Editing a helical minibinder against barrier-to-autointegration factor 1

The target is barrier-to-autointegration factor 1 from Rhabditida nematodes: MSTSVKHREFIGEPMGDKEVTAIAGIGETYGKKLAEKGYDKAYVLLGQFLLLKKDQEIFIDWLKEEVGVSAQHGKNAAACLHEWTEQYM

The starting design is a 77-residue minibinder: NSRRRISRERGKETLREILAGVREKIEKLEEEARRAAEEGGSEEALKKVEEQYRNYEAVVEGLQKVIEIMEKEEEES

Here is the predicted structure of the unmutated complex.
């Protein structure tokens, strides 16, 4: 799977206090909906990913259920978070 | 209903277990930092430990926030 510039930028440095929209696949529209539910920082969405035990398919389904994130965008977000955990955890 | 409440309690329990594991990793990083300082560890090694520490702190904040979200949803249900 090819990776975007956004994906590479996210995994290329510590997460810090970045907004949830820094995660590949999470644009302004999806990010606003996530923020309204309390997932406004990238580290909060990471916390949800960890709750789901890093299961990418379950996480993709959760994003679809919660905010209507498309399958492809959900795949991008799951892969981005997974790779971040592999590099920094 | 009881099934939904049990599922939320199981989810919060899972998050607390993950959080405890992350806190153990933080303790080990603090020990590495102390040992490196005592043994004259390189600036690069200390900087890497500090970076890992900050990353785990972000993980802790994320897990704590998810617990808060789940608790807020429980109050509204």
């Amino acid at each position: 799977m090819s990776t975007s510039v956004k994906h590479r930028e996210f995994i290329g440095e510590p997460m810090g206090d970045k907004e949830v929209t820094a995660i590949a696949g999470i644009g302004e529209t999806y990010g606003k909906k996530l923020a309204e539910k309390g997932y406004d920082k990238a580290y909060v969405l990471l916390g949800q990913f960890l709750l789901l035990k890093k299961d990418q398919e379950i996480f993709i389904d959760w994003l679809k259920e919660e905010v209507g994130v498309s399958a492809q965008h959900g795949k991008n977000a799951a892969a981005c978070l997974h790779e971040w955990t592999e590099q920094y955890m | 209903n009881s099934r939904r409440r049990i599922s939320r309690e199981r989810g919060k329990e899972t998050l607390r277990e993950i959080l405890a594991g992350v806190r153990e990793k933080i303790e080990k990083l603090e020990e590495e930092a102390r040992r490196a300082a005592e043994e004259g560890g390189s600036e690069e090694a200390l900087k890497k430990v500090e970076e890992q520490y900050r990353n785990y702190e972000a993980v802790v904040e994320g897990l704590q926030k998810v617990i808060e979200i789940m608790e807020k949803e429980e109050e509204e249900s």

The site is largely nonpolar, with target residues Y43, V44, G47, L50, L51, W84 and Y88 in helices and P14, M15, G16, G38, Y39 and M89 in loops. The binder lays its second helix across this surface, while its first helix reaches the two leucines.

All structures are computed, and the effect of each edit is inferred from a predicted interface rather than measured. Each variant is compared with the parent, the best design so far. Contacts are written with the binder residue first and the target residue second.

The first variant combines E51Q, N55G and K65E. In the parent, E51 rests on target P14, N55 on P14, W84 and Y88, and K65 on V44. The variant ranks far lower. The binder shifts, Q51 has no steady partner and G55 only grazes Y39. E65 forms a salt bridge with target K53, but this apparently cannot replace the lost packing.

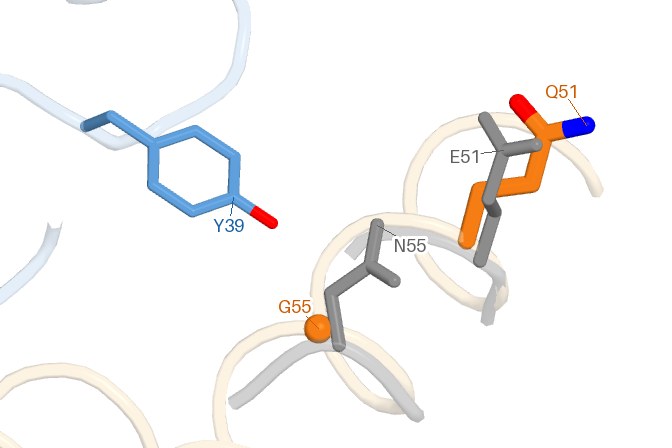
N55G and E51Q near target Y39, with the old binder laid onto the new pose; old side chains are gray, new ones orange and target residues blue. In every panel, a dashed line is a polar contact in that particular model; some don't hold up in repeat predictions, and the text doesn't count them.

Next come G11E and Y56E. G11 brushes target L51, while Y56 packs against M89 and hydrogen-bonds to its backbone. The pair is expected to reduce affinity sharply. E11 gains packing on L51, but E56 merely skims Y88, so losing the hold on M89 may be the cost.

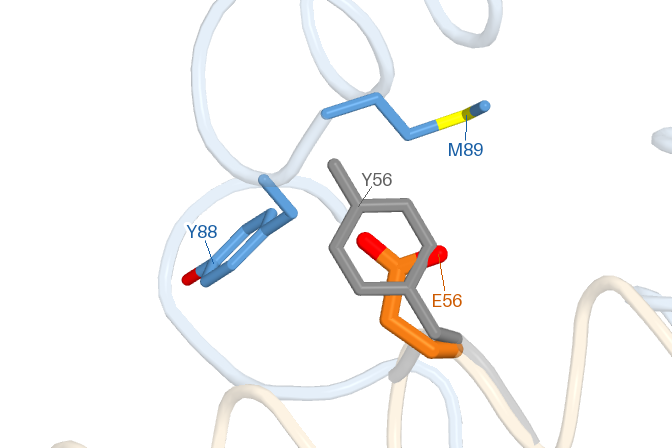
Y56E beside target Y88 and M89.

V59R and V66M replace two valines, the first lying on target W84 and M89, the second on G47 and Q48. This variant ranks far lower, and the model cannot place it reliably. Longer side chains, one of them charged, may not fit where the helices approach closely.

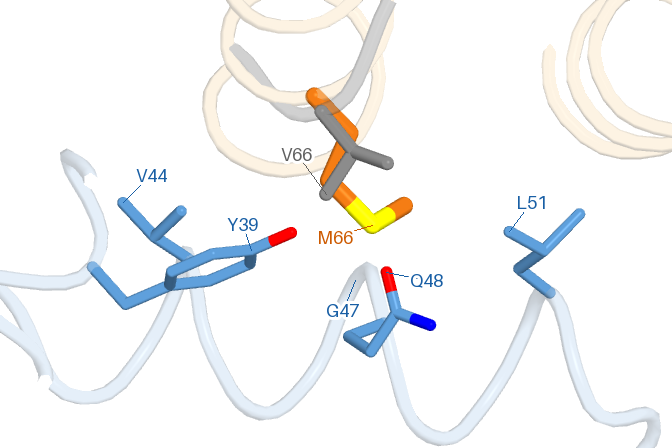
V66M near target V44, G47 and Q48, with the variant laid onto the parent's pose.

N55W, Y56F and A58D alter the residues facing target P14, W84 and Y88 (N55), holding M89 (Y56) and grazing G16 and Y43 (A58). Predicted affinity falls steeply, and the binding mode becomes uncertain. Added bulk, a missing hydroxyl or a new charge could each be responsible.

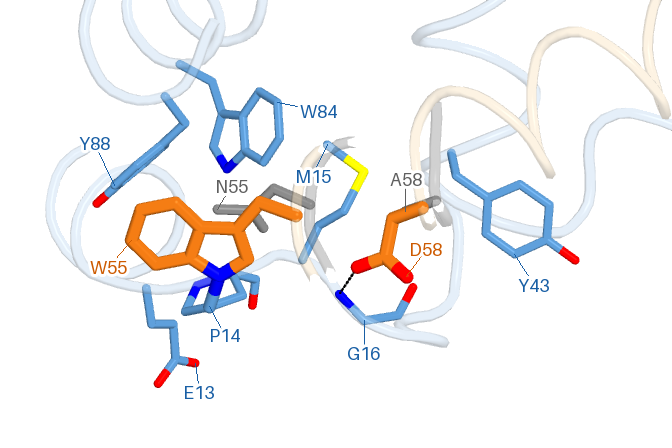
N55W and A58D among target P14, G16, Y43, W84 and Y88.

L15F and N55M change the leucine on target L51 and the asparagine on P14, W84 and Y88. The ranking holds level, so the parent stays. F15 hardly reaches L51, while M55 exchanges P14 for M89. Gains and losses nearby seem to cancel.

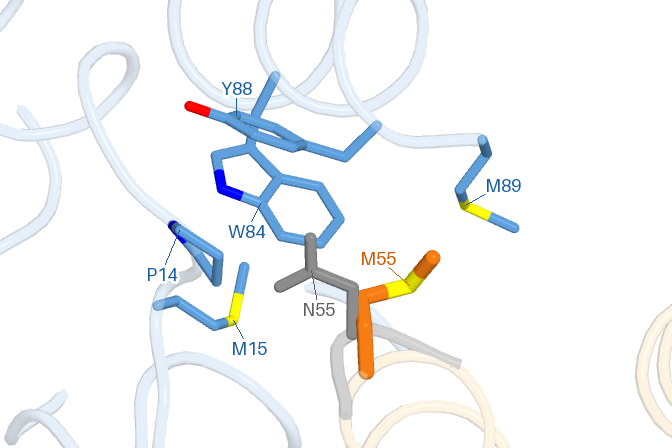
N55M with target P14, W84, Y88 and M89.

V59I and E61R edit the valine on target W84 and M89 and the glutamate hydrogen-bonded to Y43. Affinity is expected to stay about the same, and neither edit is kept. I59 retains both partners, and R61 lies on Y43 without the hydrogen bond, suggesting that this bond is dispensable.

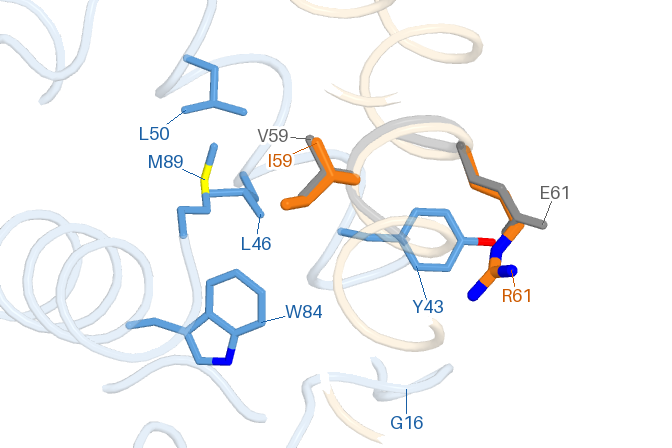
V59I and E61R with target Y43, W84 and M89.

G11E returns, now with K65A. G11 is at the edge of target L51, and K65 lies on V44. This variant ranks higher and becomes the parent. E11 packs on L51, presumably through its methylene groups, and A65 keeps V44 with only a methyl group, although Y56 loses its packing on M89. Either edit may supply the gain, and the earlier drop now points more toward Y56E.

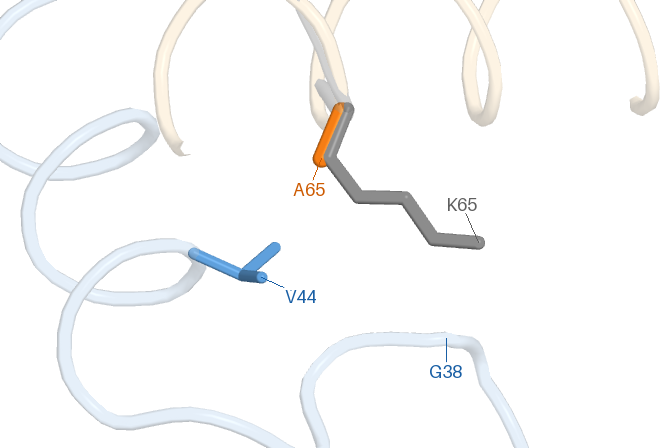
K65A beside target G38 and V44.

L15K and L63F replace the leucines on target L51 and L50, respectively. They are expected to reduce affinity greatly. K15 still meets L51 and F63 spreads over G47, L50 and L51, but binder E11, I18 and Q52 lose contacts, and binder E73 nears the like-charged target E66. The ring may displace its neighbors, and lysine is a poor match for a greasy patch.

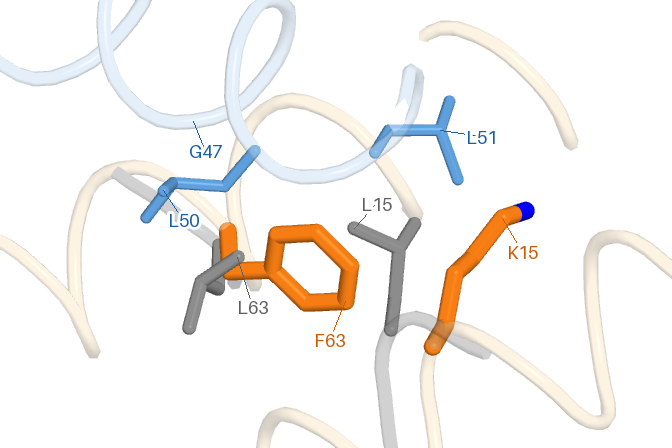
L63F and L15K against target G47, L50 and L51.

Q52L, A58H and G62I follow. Q52 hydrogen-bonds to the backbone of target Y88, A58 grazes G16 and Y43, and G62 sits lightly over Y43, V44 and G47. The variant ranks far lower, with no dependable placement. Leucine cannot make the side-chain hydrogen bond, and the other edits probably crowd a close approach.

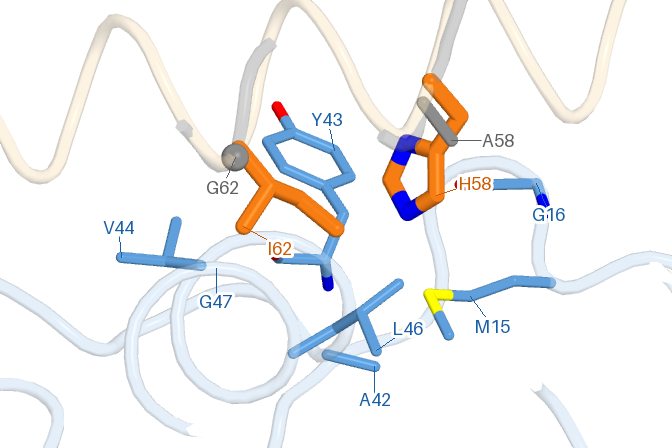
G62I and A58H near target G16, Y43, V44 and G47, with the variant laid onto the parent's pose.

I18V and E61V alter the residues on target L50 and Y43. Here the ranking is lower. V61 keeps Y43, but the shortened V18 scarcely reaches L50, a plausible source of the loss.

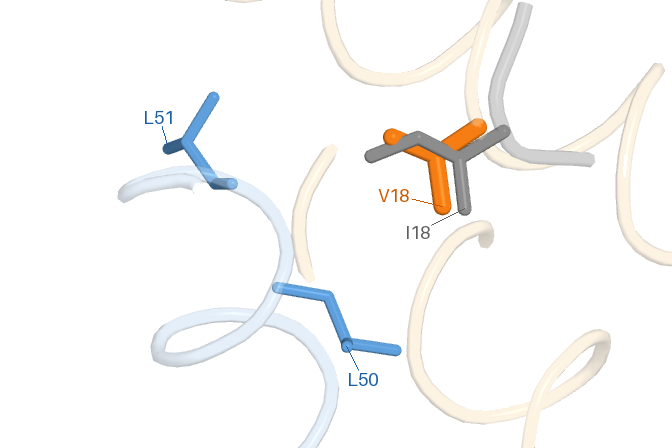
I18V beside target L50 and L51.

E11A and A65H revisit the residues on target L51 and V44. A large reduction in affinity is predicted. H65 keeps V44 and hydrogen-bonds to the backbone of G38, but A11 only brushes L51, and binder L15 loses it too. Covering that leucine may matter more than adding a hydrogen bond.

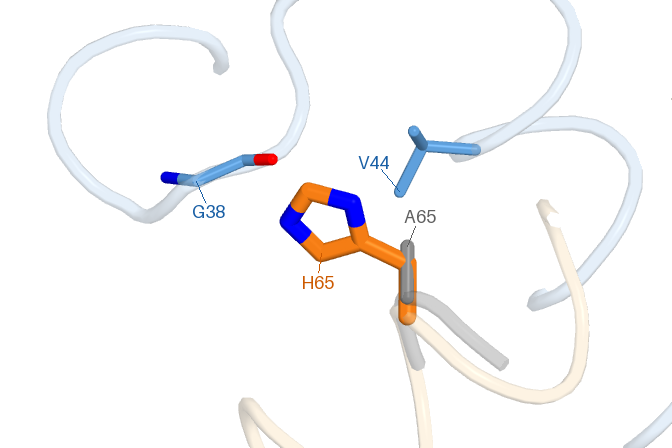
A65H with target G38 and V44.

Y56I, G62Y and I69W come next. Y56 now skims target Y88 and M89, G62 skims Y43, V44 and G47, and I69 packs on G38 and Y39. The variant ranks about the same and is not kept. It docks differently: I56 takes over G38 and Y39, Y62 meets L50, L51 and K53 and hydrogen-bonds to the L50 backbone, and W69 has no steady partner. The tie therefore does not show that tyrosine fits the original arrangement.

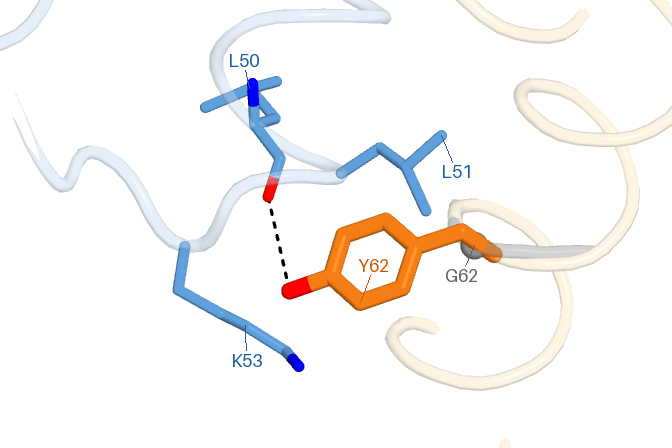
G62Y with target L50, L51 and K53, with the old binder laid onto the new pose.

A58L and V59Y enlarge the alanine near target G16 and Y43 and the valine on W84 and M89. The result ranks far lower. L58 packs on G16 and Y43, while Y59 adds L46 and a hydrogen bond to the Y88 backbone. However, binder Q52 loses its own bond there and N55 leaves P14 and Y88, as though the bulk pries this stretch away.

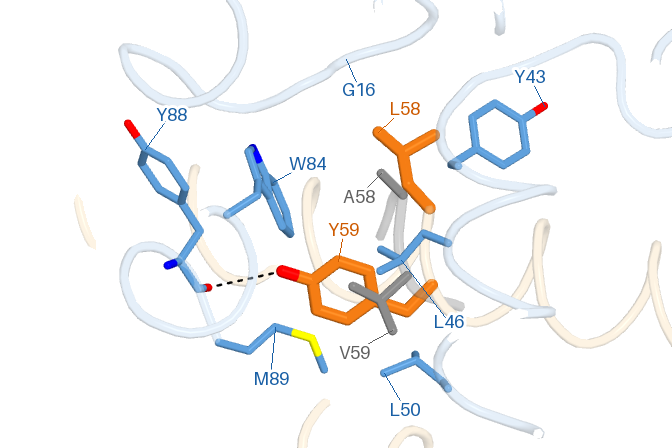
A58L and V59Y among target G16, Y43, L46, W84, Y88 and M89.

N55A, E61A and M70K are made together. N55 packs on target P14, W84 and Y88 and, in this parent, hydrogen-bonds to the M15 backbone. E61 lies on Y43, and M70 grazes L51. The trio is expected to enhance affinity and is carried forward. Both alanines keep their packing partners, K70 stays peripheral, and new contacts join binder E51 to Y88, R54 to P14 and V66 to V44. Small, helix-favoring residues may let the helix settle closer, though no edit is tested alone.

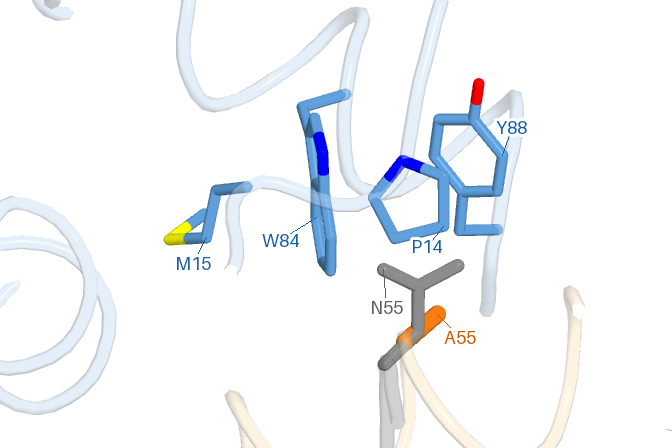
N55A with target P14, M15, W84 and Y88.

A55G and L63F change the alanine on target P14, W84 and Y88 and the leucine on L50. This pair ranks far lower. G55 only brushes its partners, F63 stays on L50, and binder Q52 and V59 lose Y88 and W84, respectively. Glycine removes packing and tends to destabilize helices, but both substitutions have appeared in steep drops before, so either could be at fault.

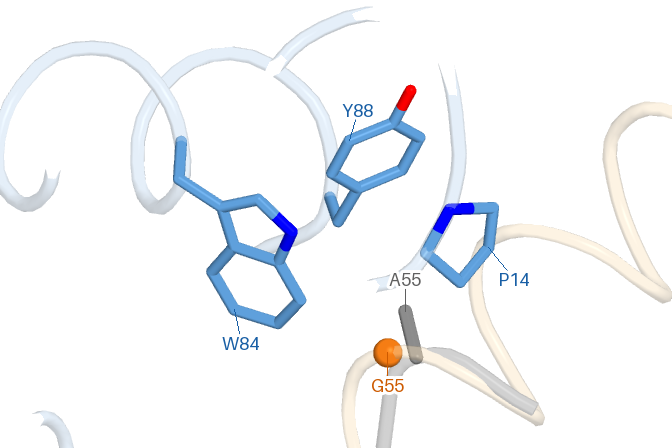
A55G beside target P14, W84 and Y88.

Q52V and V66H replace the glutamine bonded to the target Y88 backbone and the valine on V44 and G47. They are expected to reduce affinity severely, and no reliable complex emerges. As in earlier variants at these positions, the lost hydrogen bond or crowding over G47 could explain it.

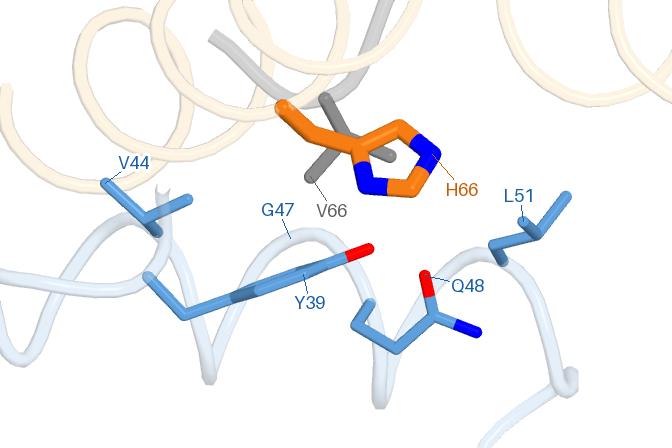
V66H near target V44, G47 and Q48, with the variant laid onto the parent's pose.

S2L and A58N edit a serine with no steady target contact and the alanine now resting on target M15. Predicted affinity is essentially unchanged, and the parent stands. L2 remains unengaged, while N58 hydrogen-bonds to the backbones of M15 and G16. Binder Y56 regains M89, but I18 loses L50, perhaps offsetting these gains.

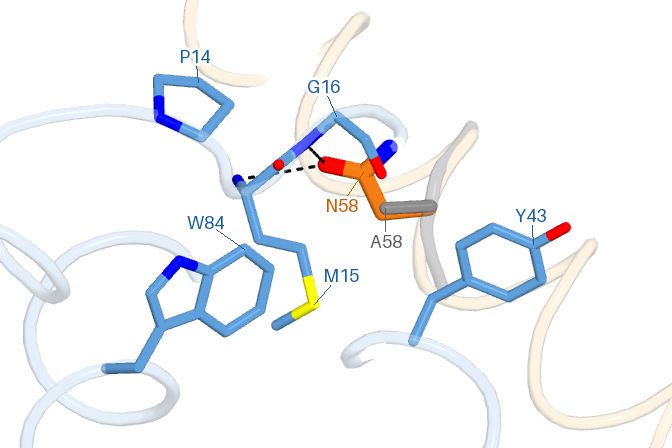
A58N with target P14, M15 and G16.

The best design carries G11E, N55A, E61A, K65A and M70K, and ranks far higher than the start, with a confidently predicted interface: NSRRRISREREKETLREILAGVREKIEKLEEEARRAAEEGGSEEALKKVEEQYRAYEAVVAGLQAVIEIKEKEEEES

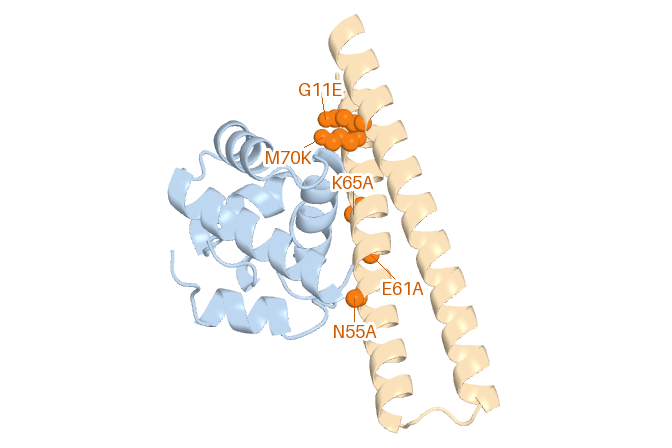
The final complex, with the target pale blue, the binder pale orange and side chains that differ from the start as orange spheres.

The predictions favor a closely seated second helix with compact nonpolar side chains: alanine at 55 against target P14, W84 and Y88, valine or isoleucine at 59 on W84 and M89, alanines at 61 and 65 on Y43 and V44, and valine at 66 over G47. They also favor keeping target L50 and L51 covered by binder E11, L15, I18 and L63, and retaining Q52 for its hydrogen bond to the Y88 backbone. Every variant keeping this pose also retains G62, and I69 on target G38 and Y39 is left in place in the best design.

Since edits came in groups, the warnings are tentative. The predictions disfavor glycine or tryptophan at 55, glutamate at 56, bulky residues at 58, 59 and 66, phenylalanine at 63, and shortening 11 or 18. New hydrogen bonds and salt bridges bring no predicted benefit in these variants when nonpolar packing is lost alongside them.